The target is UPF0146 protein Memar_0830, from Methanomicrobiales.

Target sequence: MCRYKHIERSIGEYIAARYRRAVEVGVGNNPEAAGLIAAAGALMLCTDIRPGIRHDGLTVVTDDVFEPDLRLYEGADLIYAVRPGVEMVPPLIALADRIDSDLLVYHLGCEIYGDGGEVVDCGPALLHRYRCRRL

Starting antibody Fv, with heavy (HC) and light (LC) chains each numbered sequentially: VH: QVQLVQSGAEVKKPGASVKVSCKASGYTFFSNVIHWVRQAPGQGLEWMGRINIDFGHTKYAPRLQDRVTMTRDTSTSTVYMELSSLRSEDTAVYYCARTHNSEGFAYWGQGTTVTVSS VL: DVVMTQSPLSLPVTLGQPASISCKSSQSWLYPDSPKHFHWFQQRPGQSPRRLIYKGSNRSSGVPDRFSGSGSGTDFTLKISRVEAEDVGVYYCMQKFMGLYTFGQGTRLEIK

In silico complex, binder last:
Amino acid sequence: MCRYKHIERSIGEYIAARYRRAVEVGVGNNPEAAGLIAAAGALMLCTDIRPGIRHDGLTVVTDDVFEPDLRLYEGADLIYAVRPGVEMVPPLIALADRIDSDLLVYHLGCEIYGDGGEVVDCGPALLHRYRCRRL
Amino acid sequence: QVQLVQSGAEVKKPGASVKVSCKASGYTFFSNVIHWVRQAPGQGLEWMGRINIDFGHTKYAPRLQDRVTMTRDTSTSTVYMELSSLRSEDTAVYYCARTHNSEGFAYWGQGTTVTVSS
Amino acid sequence: DVVMTQSPLSLPVTLGQPASISCKSSQSWLYPDSPKHFHWFQQRPGQSPRRLIYKGSNRSSGVPDRFSGSGSGTDFTLKISRVEAEDVGVYYCMQKFMGLYTFGQGTRLEIK
Repeated sequence: MCRYKHIERSIGEYIAARYRRAVEVGVGNNPEAAGLIAAAGALMLCTDIRPGIRHDGLTVVTDDVFEPDLRLYEGADLIYAVRPGVEMVPPLIALADRIDSDLLVYHLGCEIYGDGGEVVDCGPALLHRYRCRRL
Repeated sequence: QVQLVQSGAEVKKPGASVKVSCKASGYTFFSNVIHWVRQAPGQGLEWMGRINIDFGHTKYAPRLQDRVTMTRDTSTSTVYMELSSLRSEDTAVYYCARTHNSEGFAYWGQGTTVTVSS
Repeated sequence: DVVMTQSPLSLPVTLGQPASISCKSSQSWLYPDSPKHFHWFQQRPGQSPRRLIYKGSNRSSGVPDRFSGSGSGTDFTLKISRVEAEDVGVYYCMQKFMGLYTFGQGTRLEIK
């Protein structure tokens, strides 16, 4: 059956074209973007606070972004999150800063954090870049 | 070297509140999370909650969430645990403990005795 | 709600003999990385607790190699190969689950 995943496909395609070692925080039950990035060889892993999240062909590790295991993210050039709660954005920024990665967020509904950072137009999706890596 | 130094012993009456402090030294970075754990006389350890020093985000044990409040002062690297509507069952030693990188509670404060008696 | 069940709750041991403490989690699904969320603590009389074993099997700095941790899923074990007088105290397991932390009831180790 045809399934429309236009948002997640746009996110996945944008990231796969521009990053080599991406990590999705809070993957949940929607692996569409991660799957595209992994197929391009650019996904390091996914995390979720919930144990037992599994998706064929993806590495999913249990981690709590409010108490992260920093070693999981070592070497990432991107941290991204799809529809995180807005309260997760400060710890995501701190995580990305610590490992020196970009941070991209696709917000839930009309939510934004602060001034919204830099808006990145991915067609049907607007991503918010809250941190730029050096280099 | 990481150190956690807590405020001194408290004696309170039922219905009052108590606020215990924990000063963290030796860290200034992201992922500094302080946990609070209590131990009633002759009893085991009970996790109360935690606070992220950098962002102030808290999570509390469900049994206590209506009575416990944790705050921090980033300028002094100090966290506070306040427990309200005290009961005699709240008599305990209150510990702060620190973790990072999900390696459990590597560092513990000296404990603060809180006695609730009529 | 997670319940951590330790056994035994009281453990009298002859000096030089082995000791074993069991901890079982009541969680309803199997962690893929369950040892990483499981830790052991020791509390000597009159002292603050100290971390003994972290992430299921890693000894903390300064912990003698007679202590070992093992286990997977919901079942974890702390072993002391040869009990010494300084090992007297209470031992607690702890698990992190969905951002919440739960201790076992404690096992009091005493010398016979």

Every structure and effect described here comes from computational prediction, not measurement.

## LC Lys96 to Tyr

Replacing LC Lys96 with Tyr in CDR-L3 greatly reduces predicted binding relative to the starting design, which remains the current lead. The lysine lies against target Asp64 and forms salt bridges with both Asp64 and Glu67. The mutant cannot be placed reliably on the target, plausibly because a neutral ring cannot balance these two carboxylates.

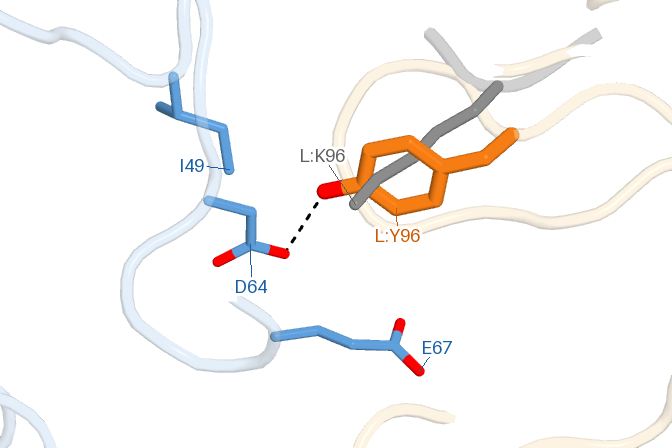
LC Lys96 to Tyr, with the old side chain in gray, the new one in orange, and target Ile49, Asp64 and Glu67 in blue. Each close-up shows one of several predicted models, with close polar atoms joined by dashes; the discussion ignores those that don't recur across predictions.

## HC His57 to Phe

With HC His57 changed to Phe in CDR-H2, predicted binding is essentially unchanged. Histidine contacts target Phe66, whereas phenylalanine also reaches Pro90 and Pro91. Elsewhere, LC Asp33 gains a hydrogen bond to the backbone of target Thr62. These additions bring no clear benefit, and the replacement is not kept.

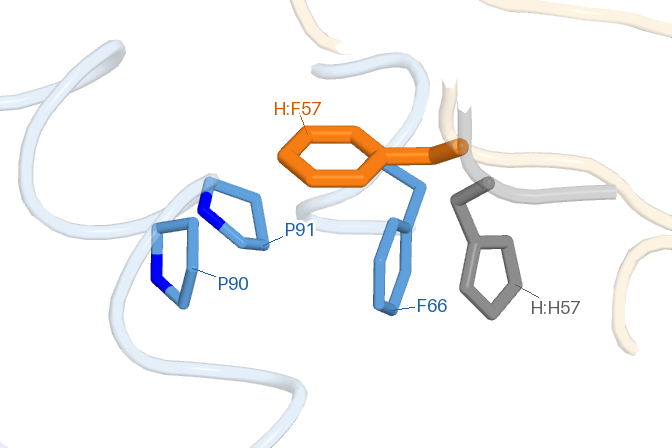
HC His57 to Phe, beside target Phe66, Pro90 and Pro91.

## LC Lys96 to Glu

The LC Lys96 to Glu mutant shows sharply reduced predicted binding and is set aside. It has no dependable docked structure, but a carboxylate here would forfeit the salt bridges to target Asp64 and Glu67 and probably repel both. Together with the tyrosine mutant, this suggests that the position needs a positive charge.

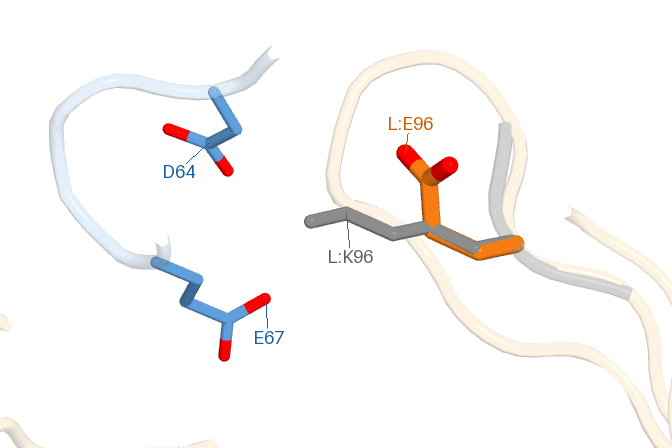
LC Lys96 to Glu, with the mutant overlaid on the earlier design's pose near target Asp64 and Glu67.

## HC Ser102 to Thr

In CDR-H3, HC Ser102 to Thr causes a large reduction in predicted binding. Serine donates a hydrogen bond to the backbone of target Glu67. Threonine retains a hydroxyl, so the likelier difficulty is that its extra methyl group crowds the site or distorts the loop. The mutant's placement is too uncertain to confirm this, and serine stays.

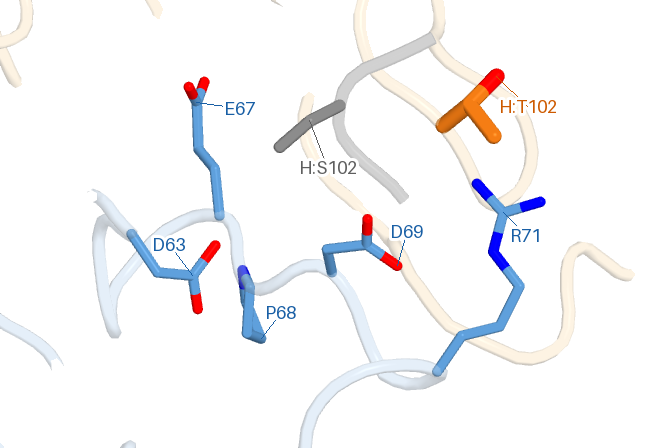
HC Ser102 to Thr, with the mutant overlaid on the earlier design's pose near target Asp63, Glu67, Pro68, Asp69 and Arg71.

## LC Lys36 to Arg

Changing LC Lys36 to Arg in CDR-L1 improves predicted binding, and this mutant becomes the current lead. The lysine makes no persistent contact with the target. Arginine forms salt bridges with target Asp63 and Asp69, hydrogen bonds to the Thr62 backbone and rests against Leu72. LC Asp33 also gains a bond to the backbone of target Thr62. Since the charge is conserved, the benefit probably comes from the longer reach of arginine and the multiple donors of its guanidinium group.

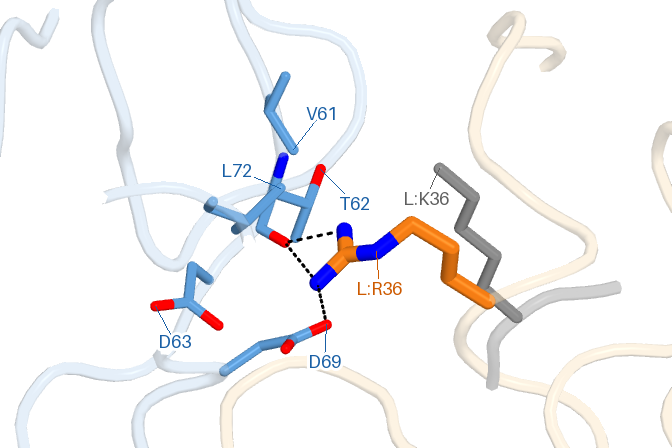
LC Lys36 to Arg, among target Val61, Thr62, Asp63, Asp69 and Leu72.

## HC His57 to Trp

When HC His57 becomes Trp, predicted binding is improved, and the replacement joins LC Arg36 in the current lead. Tryptophan keeps the contact with target Phe66 and extends to Pro90 and Pro91. HC Phe55 gives up those two prolines, and HC Asn101 no longer lies against target Leu70. Phenylalanine at HC position 57 reaches the same three residues without benefit, so the contacts alone do not explain the gain. The larger indole may cover this nonpolar patch more fully.

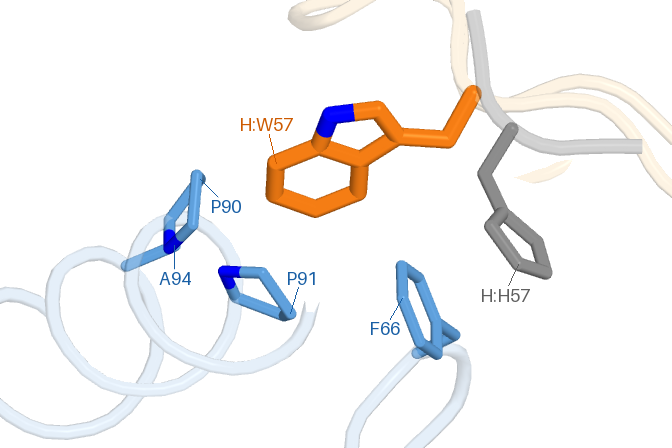
HC His57 to Trp, beside target Phe66, Pro90, Pro91 and Ala94.

## HC Phe30 to Tyr

HC Phe30 to Tyr, in CDR-H1, leaves predicted binding about the same. Either ring sits against target Leu70, and the added hydroxyl finds no steady partner on the target. The current lead keeps phenylalanine.

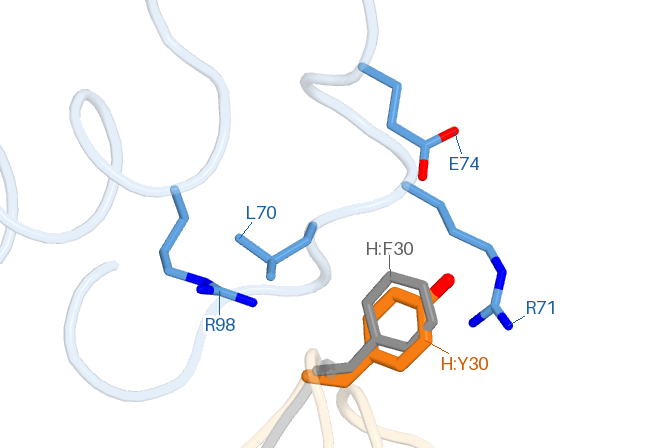
HC Phe30 to Tyr, with target Leu70, Arg71, Glu74 and Arg98.

## HC Ser102 to Gly

Replacing HC Ser102 with Gly has no clear effect on predicted binding, and the mutant is not carried forward. In the current lead, serine touches target Asp69 and hydrogen bonds to the backbone of Glu67, Pro68 and Asp69. Glycine maintains none of these contacts, so they appear dispensable. Considered alongside threonine, this suggests that small size matters more here than the hydroxyl does.

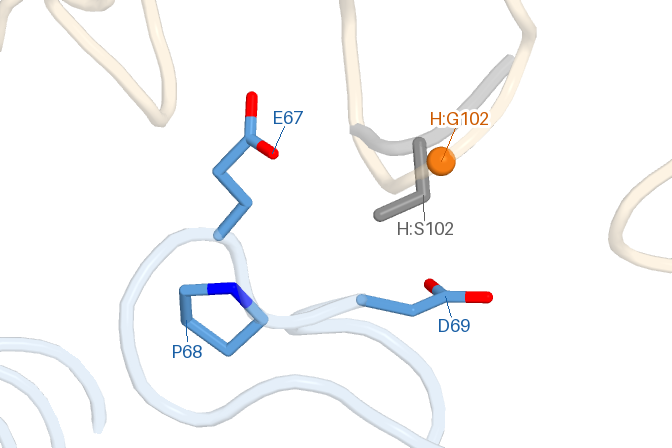
HC Ser102 to Gly, next to target Glu67, Pro68 and Asp69.

## LC Met98 to Trp

For LC Met98 to Trp in CDR-L3, predicted binding is reduced, so methionine is retained. Its flexible chain lies along target Ile49, Arg50 and Pro51, whereas tryptophan contacts only the latter two. LC Lys96 also loses its salt bridge to target Asp64. The rigid indole may fit this target loop poorly and shift the nearby lysine.

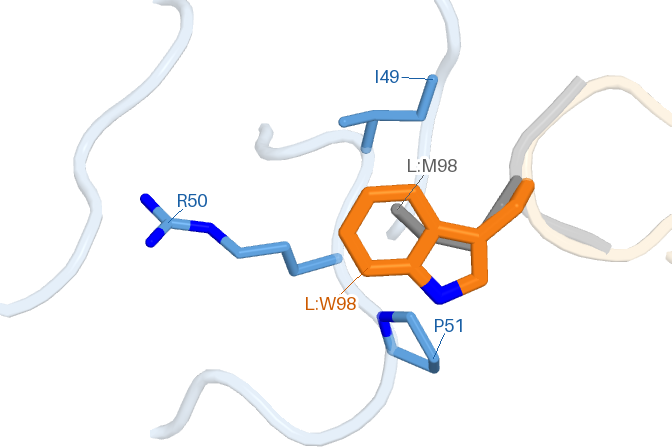
LC Met98 to Trp, alongside target Ile49, Arg50 and Pro51.

## LC Arg36 to Gly

LC Arg36 to Gly reduces predicted binding. In the current lead, arginine pairs with target Asp69 and hydrogen bonds to the Thr62 backbone, and glycine does neither. LC Lys55 also comes close to target Arg71, bringing two positive charges together. Arginine is kept, and its advantage over both lysine and glycine suggests that its direct contacts matter.

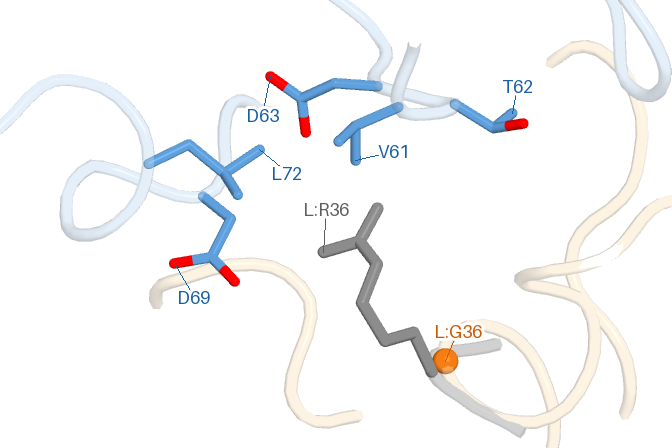
LC Arg36 to Gly, with target Val61, Thr62, Asp63, Asp69 and Leu72.

## HC Asn101 to Leu

Exchanging HC Asn101 for Leu in CDR-H3 gives reduced predicted binding, and the current lead stands. Asparagine rests on target Asp69 and hydrogen bonds both to it and to the Leu70 backbone. Leucine is similar in size but cannot make these bonds, and it leans on target Arg71 instead. LC Lys55 again approaches that arginine, so lost hydrogen bonds and charge repulsion may both contribute.

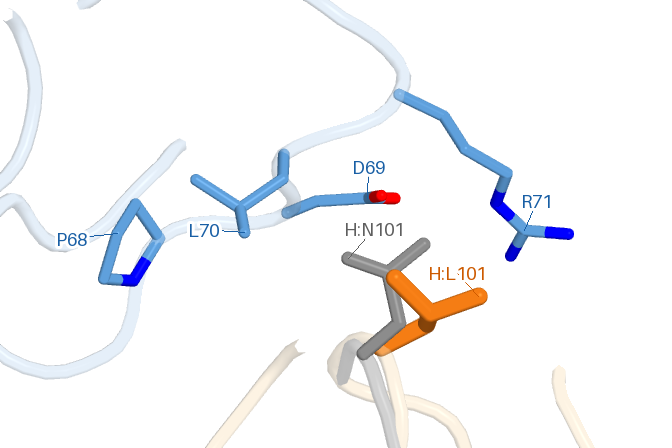
HC Asn101 to Leu, near target Pro68, Asp69, Leu70 and Arg71.

## LC Phe97 to Ile

With LC Phe97 changed to Ile in CDR-L3, predicted binding is improved, making this mutant the current lead. Phenylalanine lies against target Pro51, which isoleucine only grazes, so the local contact does not account for the result. Elsewhere, LC Arg36 regains contact with target Leu72, and LC His37 adds a hydrogen bond to the backbone of target Thr62. The smaller side chain may let CDR-L1 settle more closely onto the target.

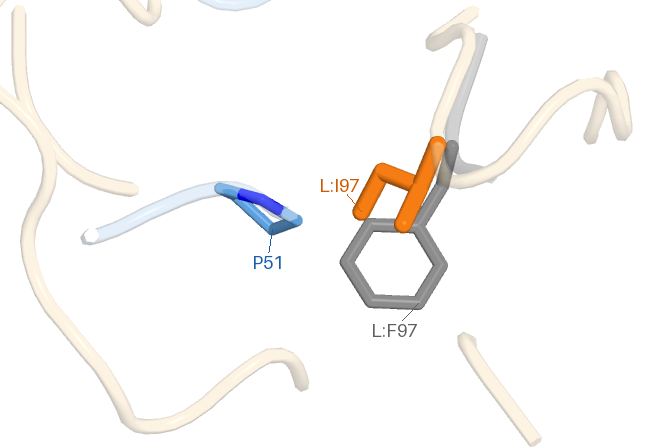
LC Phe97 to Ile, beside target Pro51.

## HC Phe29 to Glu

The HC Phe29 to Glu replacement in CDR-H1 leaves predicted binding effectively unchanged and is not adopted. Phenylalanine engages target Arg98 only through a hydrogen bond from its own backbone, and glutamate has no lasting target contact. That bond therefore seems to contribute little.

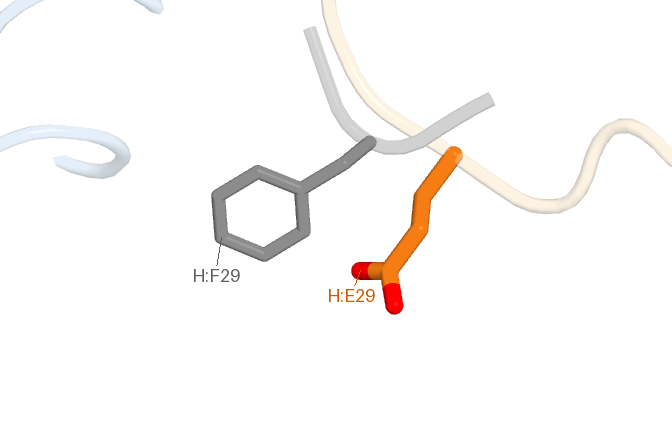
HC Phe29 to Glu, with the old binder overlaid on the new pose and no target residue near enough to be drawn.

## HC Trp57 to His

Returning HC Trp57 to His reduces predicted binding, and tryptophan stays. Histidine holds on to target Phe66 but loses Pro90 and Pro91, while the salt bridge between HC Arg50 and target Glu67 disappears. New contacts from HC Phe30 to target Pro68, Leu70 and Leu95 evidently do not compensate. The preference for the larger ring thus persists with LC Ile97 present.

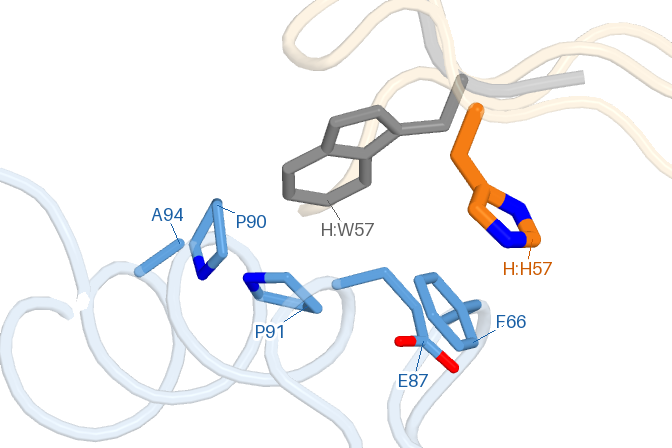
HC Trp57 to His, with target Phe66, Glu87, Pro90, Pro91 and Ala94.

## The final lead and the target's preferences

The best design overall combines LC Lys36 to Arg, HC His57 to Trp and LC Phe97 to Ile. Its predicted binding is greatly improved over the start, and its interface is modelled with confidence.

Final sequence: VH: QVQLVQSGAEVKKPGASVKVSCKASGYTFFSNVIHWVRQAPGQGLEWMGRINIDFGWTKYAPRLQDRVTMTRDTSTSTVYMELSSLRSEDTAVYYCARTHNSEGFAYWGQGTTVTVSS VL: DVVMTQSPLSLPVTLGQPASISCKSSQSWLYPDSPRHFHWFQQRPGQSPRRLIYKGSNRSSGVPDRFSGSGSGTDFTLKISRVEAEDVGVYYCMQKIMGLYTFGQGTRLEIK

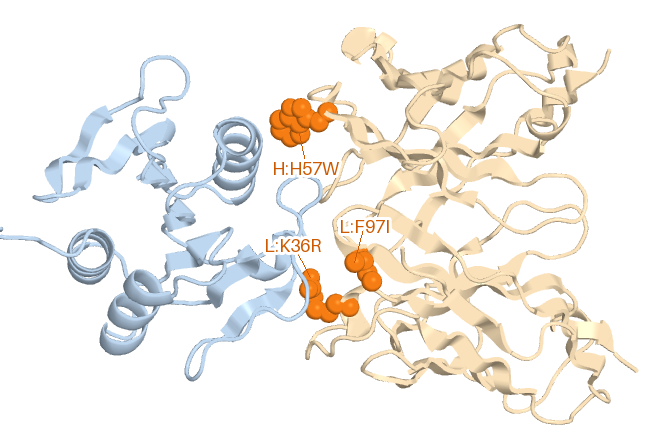
The final complex, with the target in pale blue, the binder in pale orange and the side chains that differ from the start as orange spheres.

The predictions favor a binder that meets the acidic target segment from Thr62 to Asp69 with positive charges and hydrogen bond donors. Lysine at LC 96 pairs with target Asp64 and Glu67, and arginine at LC 36 links target Asp69 and the Thr62 backbone. Asparagine at HC 101 adds polar contacts to target Asp69 and Leu70, while HC 102 is best kept as small as serine or glycine. HC His35, HC Arg50, HC Glu103, LC Lys55 and LC Tyr101 extend this polar network, although no mutant tests them.

Around that core, the preferred nonpolar shape varies by site: a broad tryptophan at HC 57 over target Phe66, Pro90 and Pro91, a flexible methionine at LC 98 along target Ile49 to Pro51, and isoleucine rather than phenylalanine at LC 97. HC 29 and HC 30 each tolerate the one replacement tried. The predictions argue against removing or reversing the charge at LC 96, shortening LC 36, shrinking the ring at HC 57, making HC 101 nonpolar, branching HC 102 or enlarging LC 98.